Recognition of a LAGLIDADG endonuclease by a minibinder

The surface covered by the binder combines a tyrosine-bearing strand, a polar loop leading into a helix, and a cluster of basic side chains. It belongs to a homing endonuclease LAGLIDADG domain-containing protein from an unclassified Gilsonvirus. All structures and binding outcomes here come from computation, and none has been measured.

Target sequence, possibly a single domain: MESIDSITAWAAGLFEGEGTVGIVNNRVTVTIQMTDKDILDRMQKNFGGYLYECKRQQEHHKMSWKWVISDSSGAIEFLNKIYPLLGERRRARVDEARGAFAGHRNEKMKRRIAEVKQLREDGLTHQAIADKLSLNRTYVSHILRGRYG

Starting binder, 94 residues: SPDPAEVTVEAAAGETVPVRIHPKNLHPNSMEVEQDDDDDVGVNPFQDEDGDIFLRVKLRSPDHDVDVEVILRDANDPSKTYKFDLVVKLRRRR

Computed backbone of the complex, before any changes:
């Protein structure tokens, strides 16, 4: 049995207690908000993401910071690393996030197909469509032949 | 001259590279990031010791260039934004 590295185990515990998995319009984010910036610096150093300072509600409150991974693939990558160490409720949330991310990619493909068909109906050639959308011309031609639904 | 509408960087597959940016009217400590293609590239802002603002750009695509729209905005005032296209050219080796 290979041991899980100590940083990942630490991060799993921290995320279990303090972390949030955001799912909005099938986009996935992970966040941790804390006053302890040095803890969040350690998260950023080891797992990427970025930090920002949260606006204080009252002047005498401590400055609060948020660590964020805001791109879905990066968020999923992090969640996959800690997944085996999470409790059931958090694993269920990660499973939900995985489903949302898969759905996002599926909707991105459907939207691309619709865009290609609309531009062809507007009169653009296959190559002009590919150039406009930064796609491979062969892919555009396959869409227009109906090879992908 | 206005802020650049396109920012170009070169990266190897899986590499993270810094890209300097000059967002006007954004506070470095309160930026949030939105991007339209978030399965092929990661974009993470940071500020260096001199106060200059960078993006850490991780190219996740193994085999093609990525062109994504990025919106940076102030977490405390969402109307303050800087929108641009980020073009990440995949560096190839022979």
């Amino acid at each position: 049995m290979e041991s899980i590295d100590s940083i990942t185990a630490w991060a799993a515990g921290l995320f279990e207690g303090e972390g949030t998995v955001g799912i909005v319009n099938n986009r996935v984010t992970v966040t941790i908000q804390m006053t302890d910036k040095d803890i969040l610096d350690r998260m950023q150093k080891n797992f990427g993401g970025y930090l920002y300072e949260c606006k204080r509600q009252q002047e005498h409150h401590k400055m609060s910071w948020k660590w964020v991974i805001s791109d879905s693939s990066g968020a999923i990558e992090f969640l996959n690393k800690i997944y085996p160490l999470l409790g059931e409720r958090r694993r269920a949330r990660v499973d939900e996030a995985r489903g949302a991310f898969a759905g996002h990619r599926n909707e991105k493909m459907k939207r691309r197909i619709a865009e290609v068909k609309q531009l062809r109906e507007d009169g653009l050639t296959h190559q002009a469509i590919a150039d406009k959308l930064s796609l491979n011309r062969t892919y555009v031609s396959h869409i227009l032949r109906g090879r992908y639904g | 001259s206005p802020d650049p509408a396109e920012v170009t960087v070169e990266a190897a597959a899986g590499e993270t590279v810094p890209v300097r940016i000059h967002p006007k009217n954004l506070h470095p400590n309160s930026m949030e990031v939105e991007q339209d293609d978030d399965d092929d590239v990661g974009v993470n802002p940071f500020q260096d010791e001199d106060g200059d603002i960078f993006l850490r750009v991780k190219l996740r695509s193994p085999d093609h260039d990525v062109d994504v729209e990025v919106i940076l905005r102030d977490a405390n005032d969402p109307s303050k934004t800087y929108k641009f296209d980020l073009v990440v050219k995949l560096r190839r080796r022979r």

At the outset, binder N29 and V33 hydrogen-bond through their backbones to target E53 and Y50. An acidic binder loop, D37 to D39, meets target R27 and K108, while binder K58 and R60 pair with target E77. Each mutant is made from, and compared with, the incumbent, the best design so far. Edited residues are always the binder's, and the partners they contact are the target's.

1. D37M replaces a loop aspartate that forms a salt bridge with target K108. The mutant is a far poorer predicted binder and cannot be placed reliably on the target. Methionine offers no charge, so the likely cost is leaving the lysine without this partner.

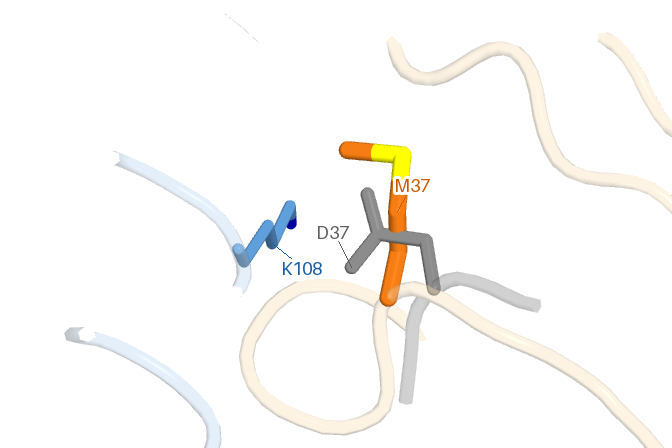
D37M overlaid on the earlier pose beside K108, with the old side chain gray, the new one orange and target residues blue. Each close-up shows one of several predicted models, with close polar atoms joined by dashes; a bond that most other predictions lack is treated as absent in the text.

2. A75V enlarges a loop residue resting against target Y52. The result is a better predicted binder, which becomes the incumbent. Valine keeps the contact and probably covers more of the aromatic ring. Elsewhere, binder H64 begins to pack against target L135.

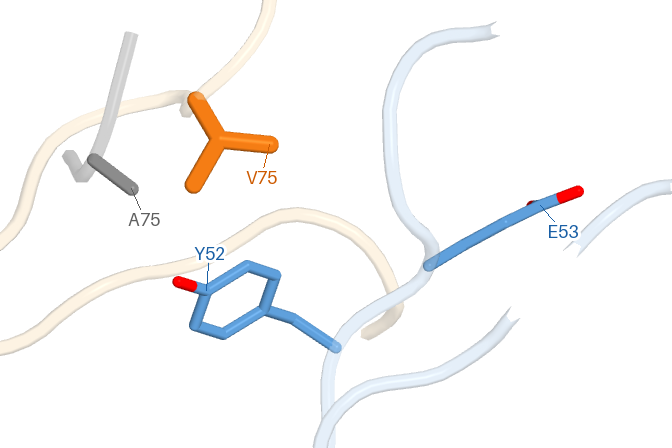
A75V with target Y52 and E53.

3. E32L/G42R changes two strand residues: E32 lies against target Y52, and G42 grazes D71. This pair makes a far poorer predicted binder, with no dependable docking geometry. Arginine may be too large for the space glycine occupies, but the leucine could equally be responsible.

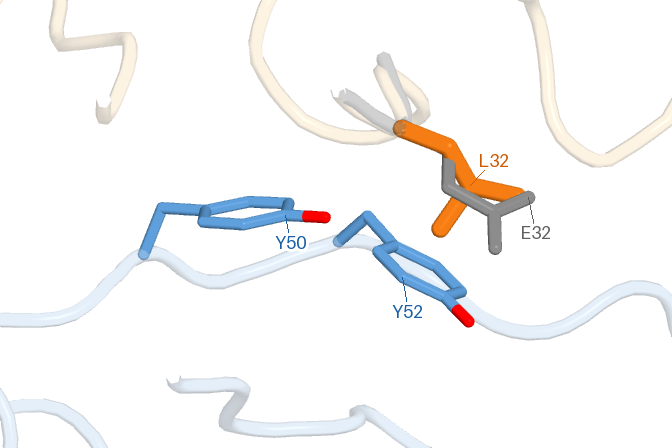
E32L overlaid on the earlier pose near target Y50 and Y52.

4. N76R lengthens a loop residue that leans on target K55. The mutant is a poorer predicted binder. Arginine turns instead to E53, packing against it and forming a salt bridge. An exposed ion pair may repay little, especially when it brings positive charge near a lysine.

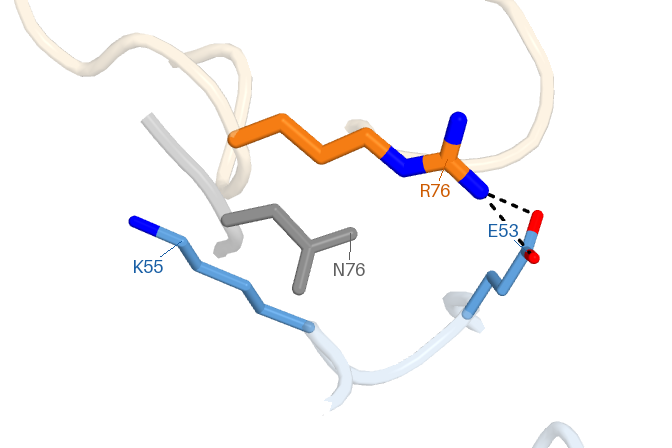
N76R with target E53 and K55.

5. D37W/R92Y alters the partner of target K108 and an arginine with no lasting target contact. A far poorer predicted binder results. Tryptophan only brushes R27 and K108, while Y92 packs and hydrogen-bonds with N136. Binder D39 gains a hydrogen bond to H104 but leaves F101. As with methionine, the unreplaced salt bridge is a plausible cause.

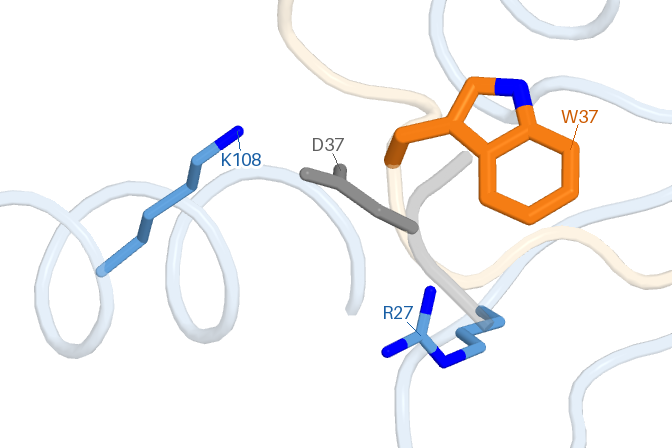
D37W with target R27 and K108.

6. Q35N/D36E/D37Y/D65L edits two residues whose backbones bond to target R27, the aspartate paired with K108, and another lying against S134. The combination is a far poorer predicted binder, and its placement is uncertain. Removing D37's charge may suffice to explain this, although the other edits could contribute.

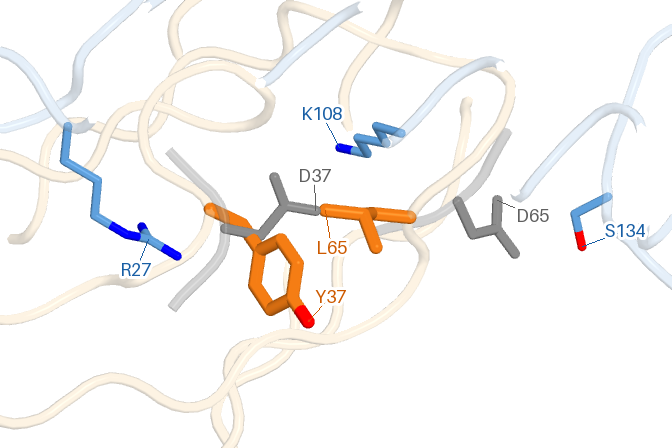
D37Y and D65L overlaid on the earlier pose near target R27, K108 and S134.

7. In P28L/V33A/V41L/H64S, the original P28 and V41 lightly touch target L51 and D71, V33 packs and backbone-bonds with Y50, and H64 rests on L135. This mutant is a far poorer predicted binder, lacking a credible pose. Shrinking V33 may weaken the packing that supports the strand contact, but no edit is tested alone.

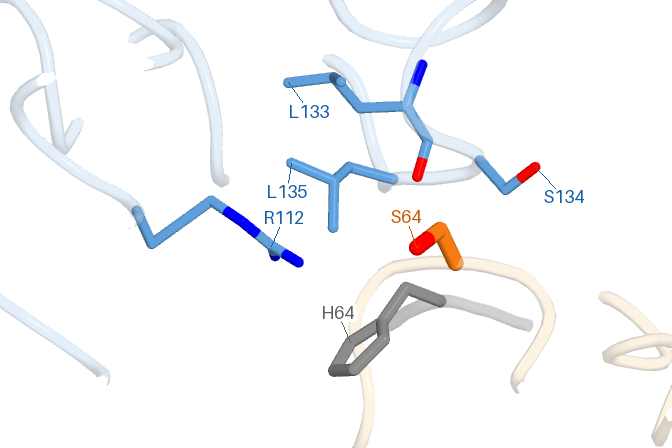
H64S overlaid on the earlier pose near target R112, S134 and L135.

8. R60Y/H64Y replaces an arginine that bridges target D71 and E77 and touches S73, along with the histidine on L135. The mutant is a better predicted binder and takes over as incumbent. Y60 hydrogen-bonds to D71 and the G74 backbone while packing on S73 and E77, and Y64 reaches both L135 and Y139. Rings that combine packing with polar contacts may outweigh the lost salt bridges, though the credit cannot be divided.

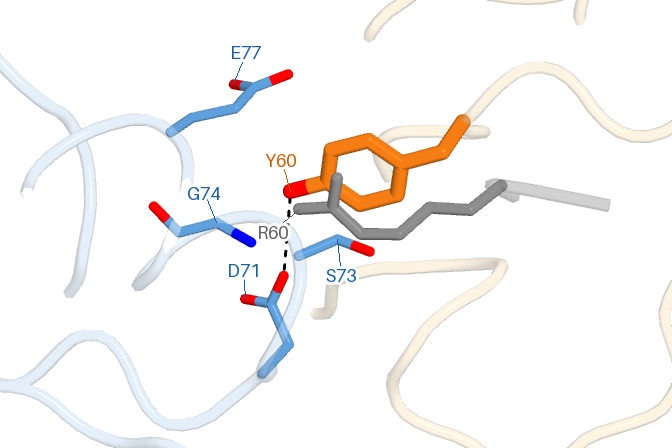
R60Y with target D71, S73, G74 and E77.

9. R93Q removes a charge near the binder's C-terminus, where the arginine has no persistent target partner. It gives an essentially equivalent predicted binder, and the incumbent stays. Glutamine finds no steady partner either, consistent with a position outside the interface.

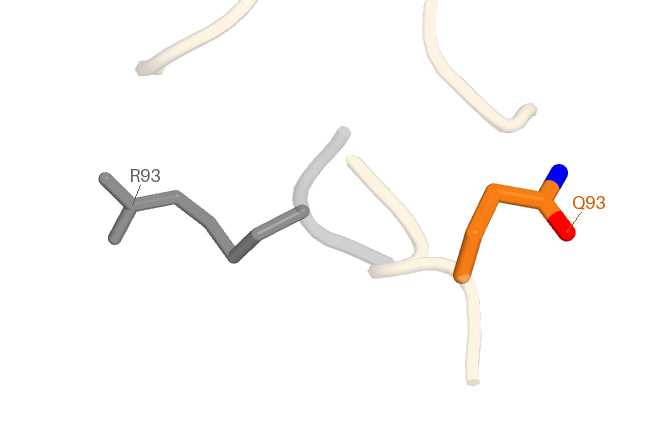
R93Q with the earlier binder overlaid on the new pose and no target residue near enough to draw.

10. D37A/D38R/V41A/P45Q changes the partner of target K108, a valine grazing D71, a proline on Y50, and D38, which pairs with R27 and contacts D71 to S73. The outcome is a far poorer predicted binder with no settled position. Turning an acidic loop positive beside basic target residues is probably unfavorable, whatever the other edits add.

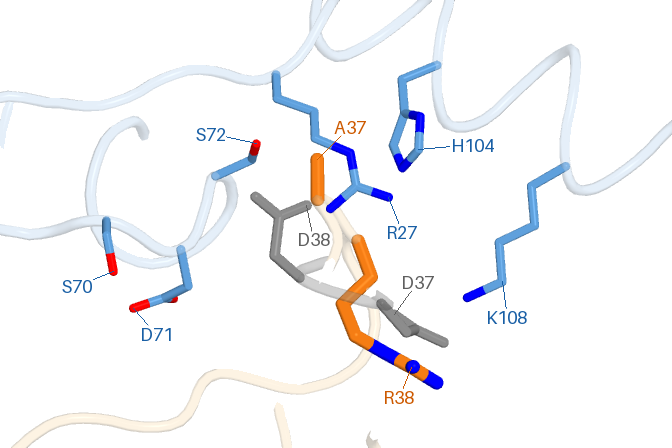
D37A and D38R overlaid on the earlier pose near target R27, D71, S72 and K108.

11. N44F puts a ring in place of a strand asparagine that packs on target G49 and Y50. The mutant is a poorer predicted binder. Phenylalanine retains only the G49 contact, and binder D39 loses its packing on H104. Nonpolar bulk alone seems a poor match for this partly polar site.

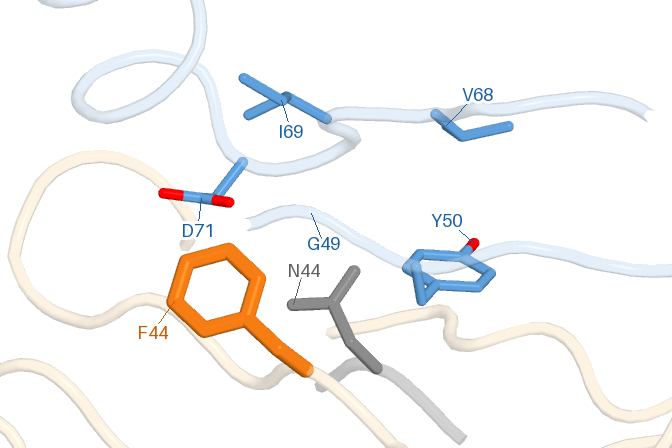
N44F with target G49, Y50, I69 and D71.

12. D63V/Y64G edits an aspartate skimming target N136 and Y139, and the tyrosine packed on L135 and Y139. This is a comparable predicted binder, so the incumbent remains. Glycine keeps only faint contact with S134 and L135, but V63 packs on Y139 and makes a backbone hydrogen bond with N136. Binder D39 slips off R105. The valine may compensate for the ring, or the ring may matter little.

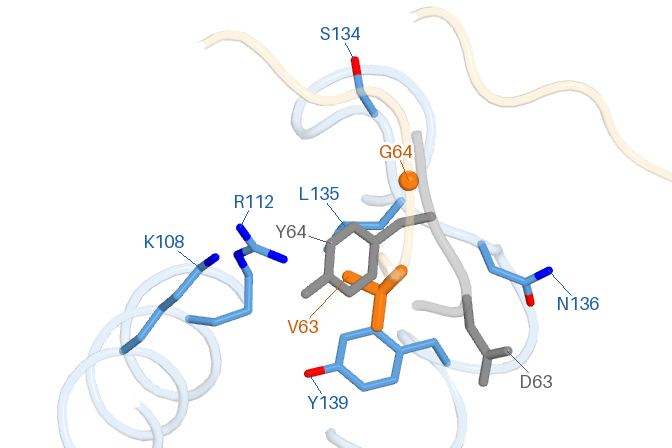
D63V and Y64G with target L135, N136 and Y139.

13. Q35R/V41I/R56K/N76H changes a glutamine backbone-bonded to target R27 and residues in slight contact with D71, Q44 and K55, respectively. Together they give a poorer predicted binder. H76 packs on K55, but R35 sets positive charge beside R27. Binder D38 loses R27, and D37 switches to it from K108. Repulsion plausibly disturbs the acidic loop's pairings.

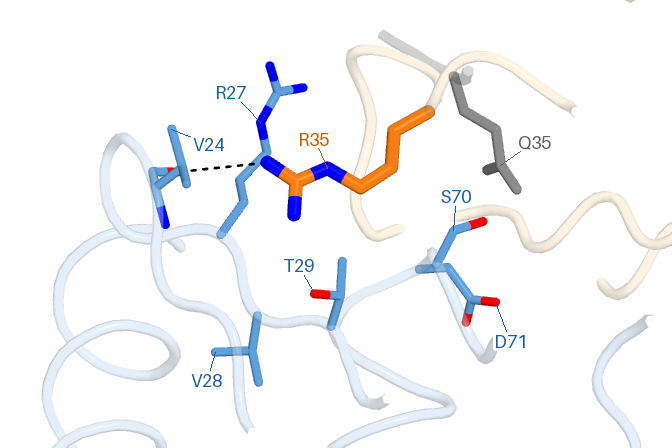
Q35R with target R27, S70 and D71.

14. P28Y/Q35Y/V43Q/D65H again replaces the glutamine bonded to target R27, plus residues at the fringes of L51, D71 and S134, respectively. The mutant is a far poorer predicted binder, and no trustworthy complex emerges. The earlier contacts do not reveal why.

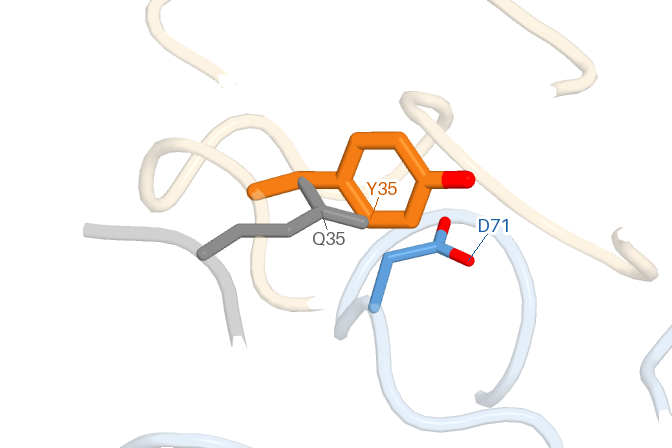
Q35Y overlaid on the earlier pose near target D71.

15. D37G/N44Y/Y64H/D67H edits the partner of target K108, the asparagine on G49 and Y50, the tyrosine on L135 and Y139, and an aspartate without steady contact. A better predicted binder emerges and becomes the incumbent, in a shifted pose. Y44 packs on G49, Y50, I69 and D71 and hydrogen-bonds to D71, which phenylalanine cannot do. H64 rests on Y148 and G149, while H67 packs on Y139 and Y148 and hydrogen-bonds to the latter. G37 merely brushes M109, but binder D36 takes over the K108 salt bridge, perhaps explaining why losing D37 is tolerated here. Binder D36 and D38 release R27, and D39 gains a backbone bond to N106. No single edit can claim the gain.

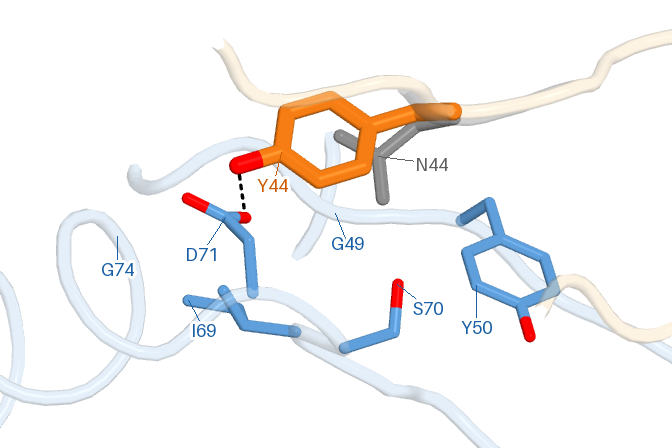
N44Y with the earlier binder overlaid on the new pose, near target G49, Y50, I69 and D71.

16. Y44K replaces the ring that spans target G49, Y50, I69 and D71 and hydrogen-bonds to D71. The mutant is a far poorer predicted binder, with no reliable pose. Lysine could in principle pair with the aspartate, but presumably cannot reproduce tyrosine's broad packing.

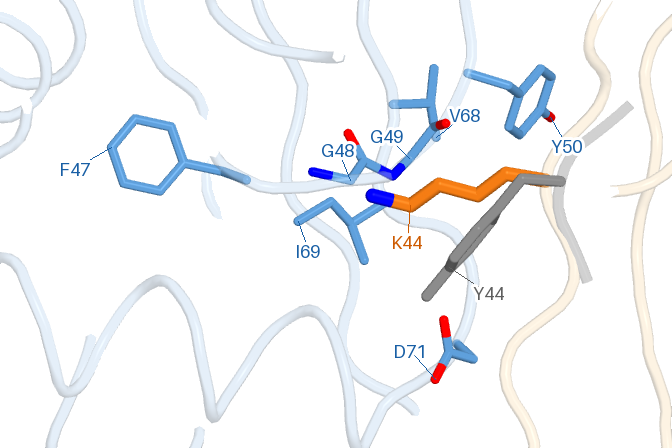
Y44K overlaid on the earlier pose near target G49, Y50, I69 and D71.

17. D40E/Y60R lengthens an aspartate paired with target R105 and restores arginine where tyrosine lies on S73 and G74, hydrogen-bonding to D71 and the G74 backbone. This makes a far poorer predicted binder whose placement is doubtful. The result fits a preference for tyrosine at 60, although the longer acid may also misalign its salt bridge.

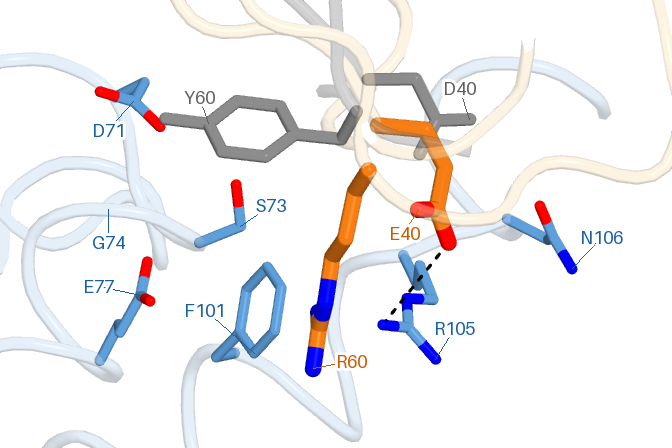
Y60R and D40E with target D71, S73, G74 and R105.

18. E32D/Y44R shortens the glutamate against target Y52 and replaces the tyrosine lying between Y50 and D71. The mutant is a far poorer predicted binder, without a convincing pose. As with lysine, positive charge at 44 appears no substitute for the ring, though E32D may share the cost.

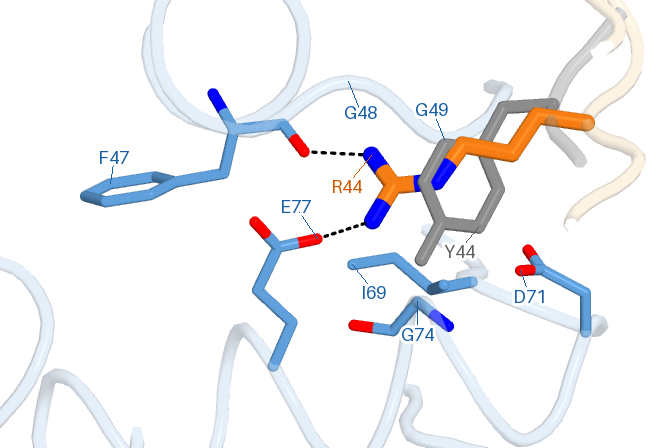
Y44R overlaid on the earlier pose near target G49, I69 and D71.

The best design overall is mutant 15, a far better predicted binder than the start, with a confidently modelled interface. It carries D37G/N44Y/R60Y/D67H/A75V, with position 64 back to histidine.

Final sequence: SPDPAEVTVEAAAGETVPVRIHPKNLHPNSMEVEQDGDDDVGVYPFQDEDGDIFLRVKLYSPDHDVHVEVILRDVNDPSKTYKFDLVVKLRRRR

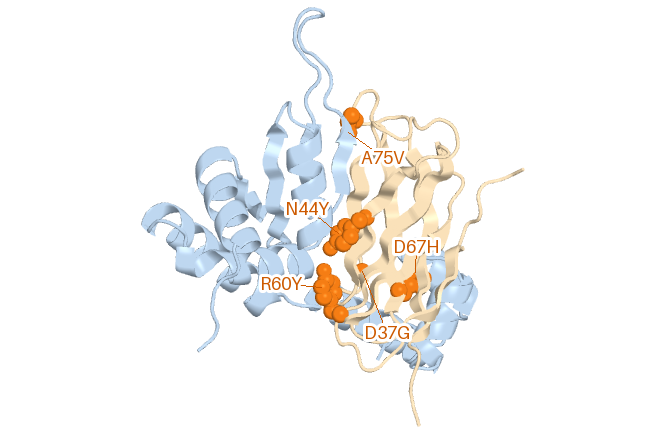
The final complex, with the target pale blue, the binder pale orange and side chains that differ from the start as orange spheres.

Against this target, the predictions favor tyrosines at binder positions 44 and 60, each supplying both packing and a hydrogen bond to target D71. Along the target's strand, they favor valine over alanine at 75, against Y52. The best design also retains the backbone bonds of binder N29 and V33 and the packing of E32 and P45.

Charges appear to work best when matched: binder D36 with target K108 and R112, D40 with R105, D65 with R147, and K58 with E77. Near the target's C-terminus, binder H64 and H67 provide ring contacts with Y148, though their separate worth is untested. The predictions disfavor stripping K108 of an acidic partner, phenylalanine or a basic residue at binder 44, arginine at 76 and, less certainly, positive charge at 35 or 38 beside target R27.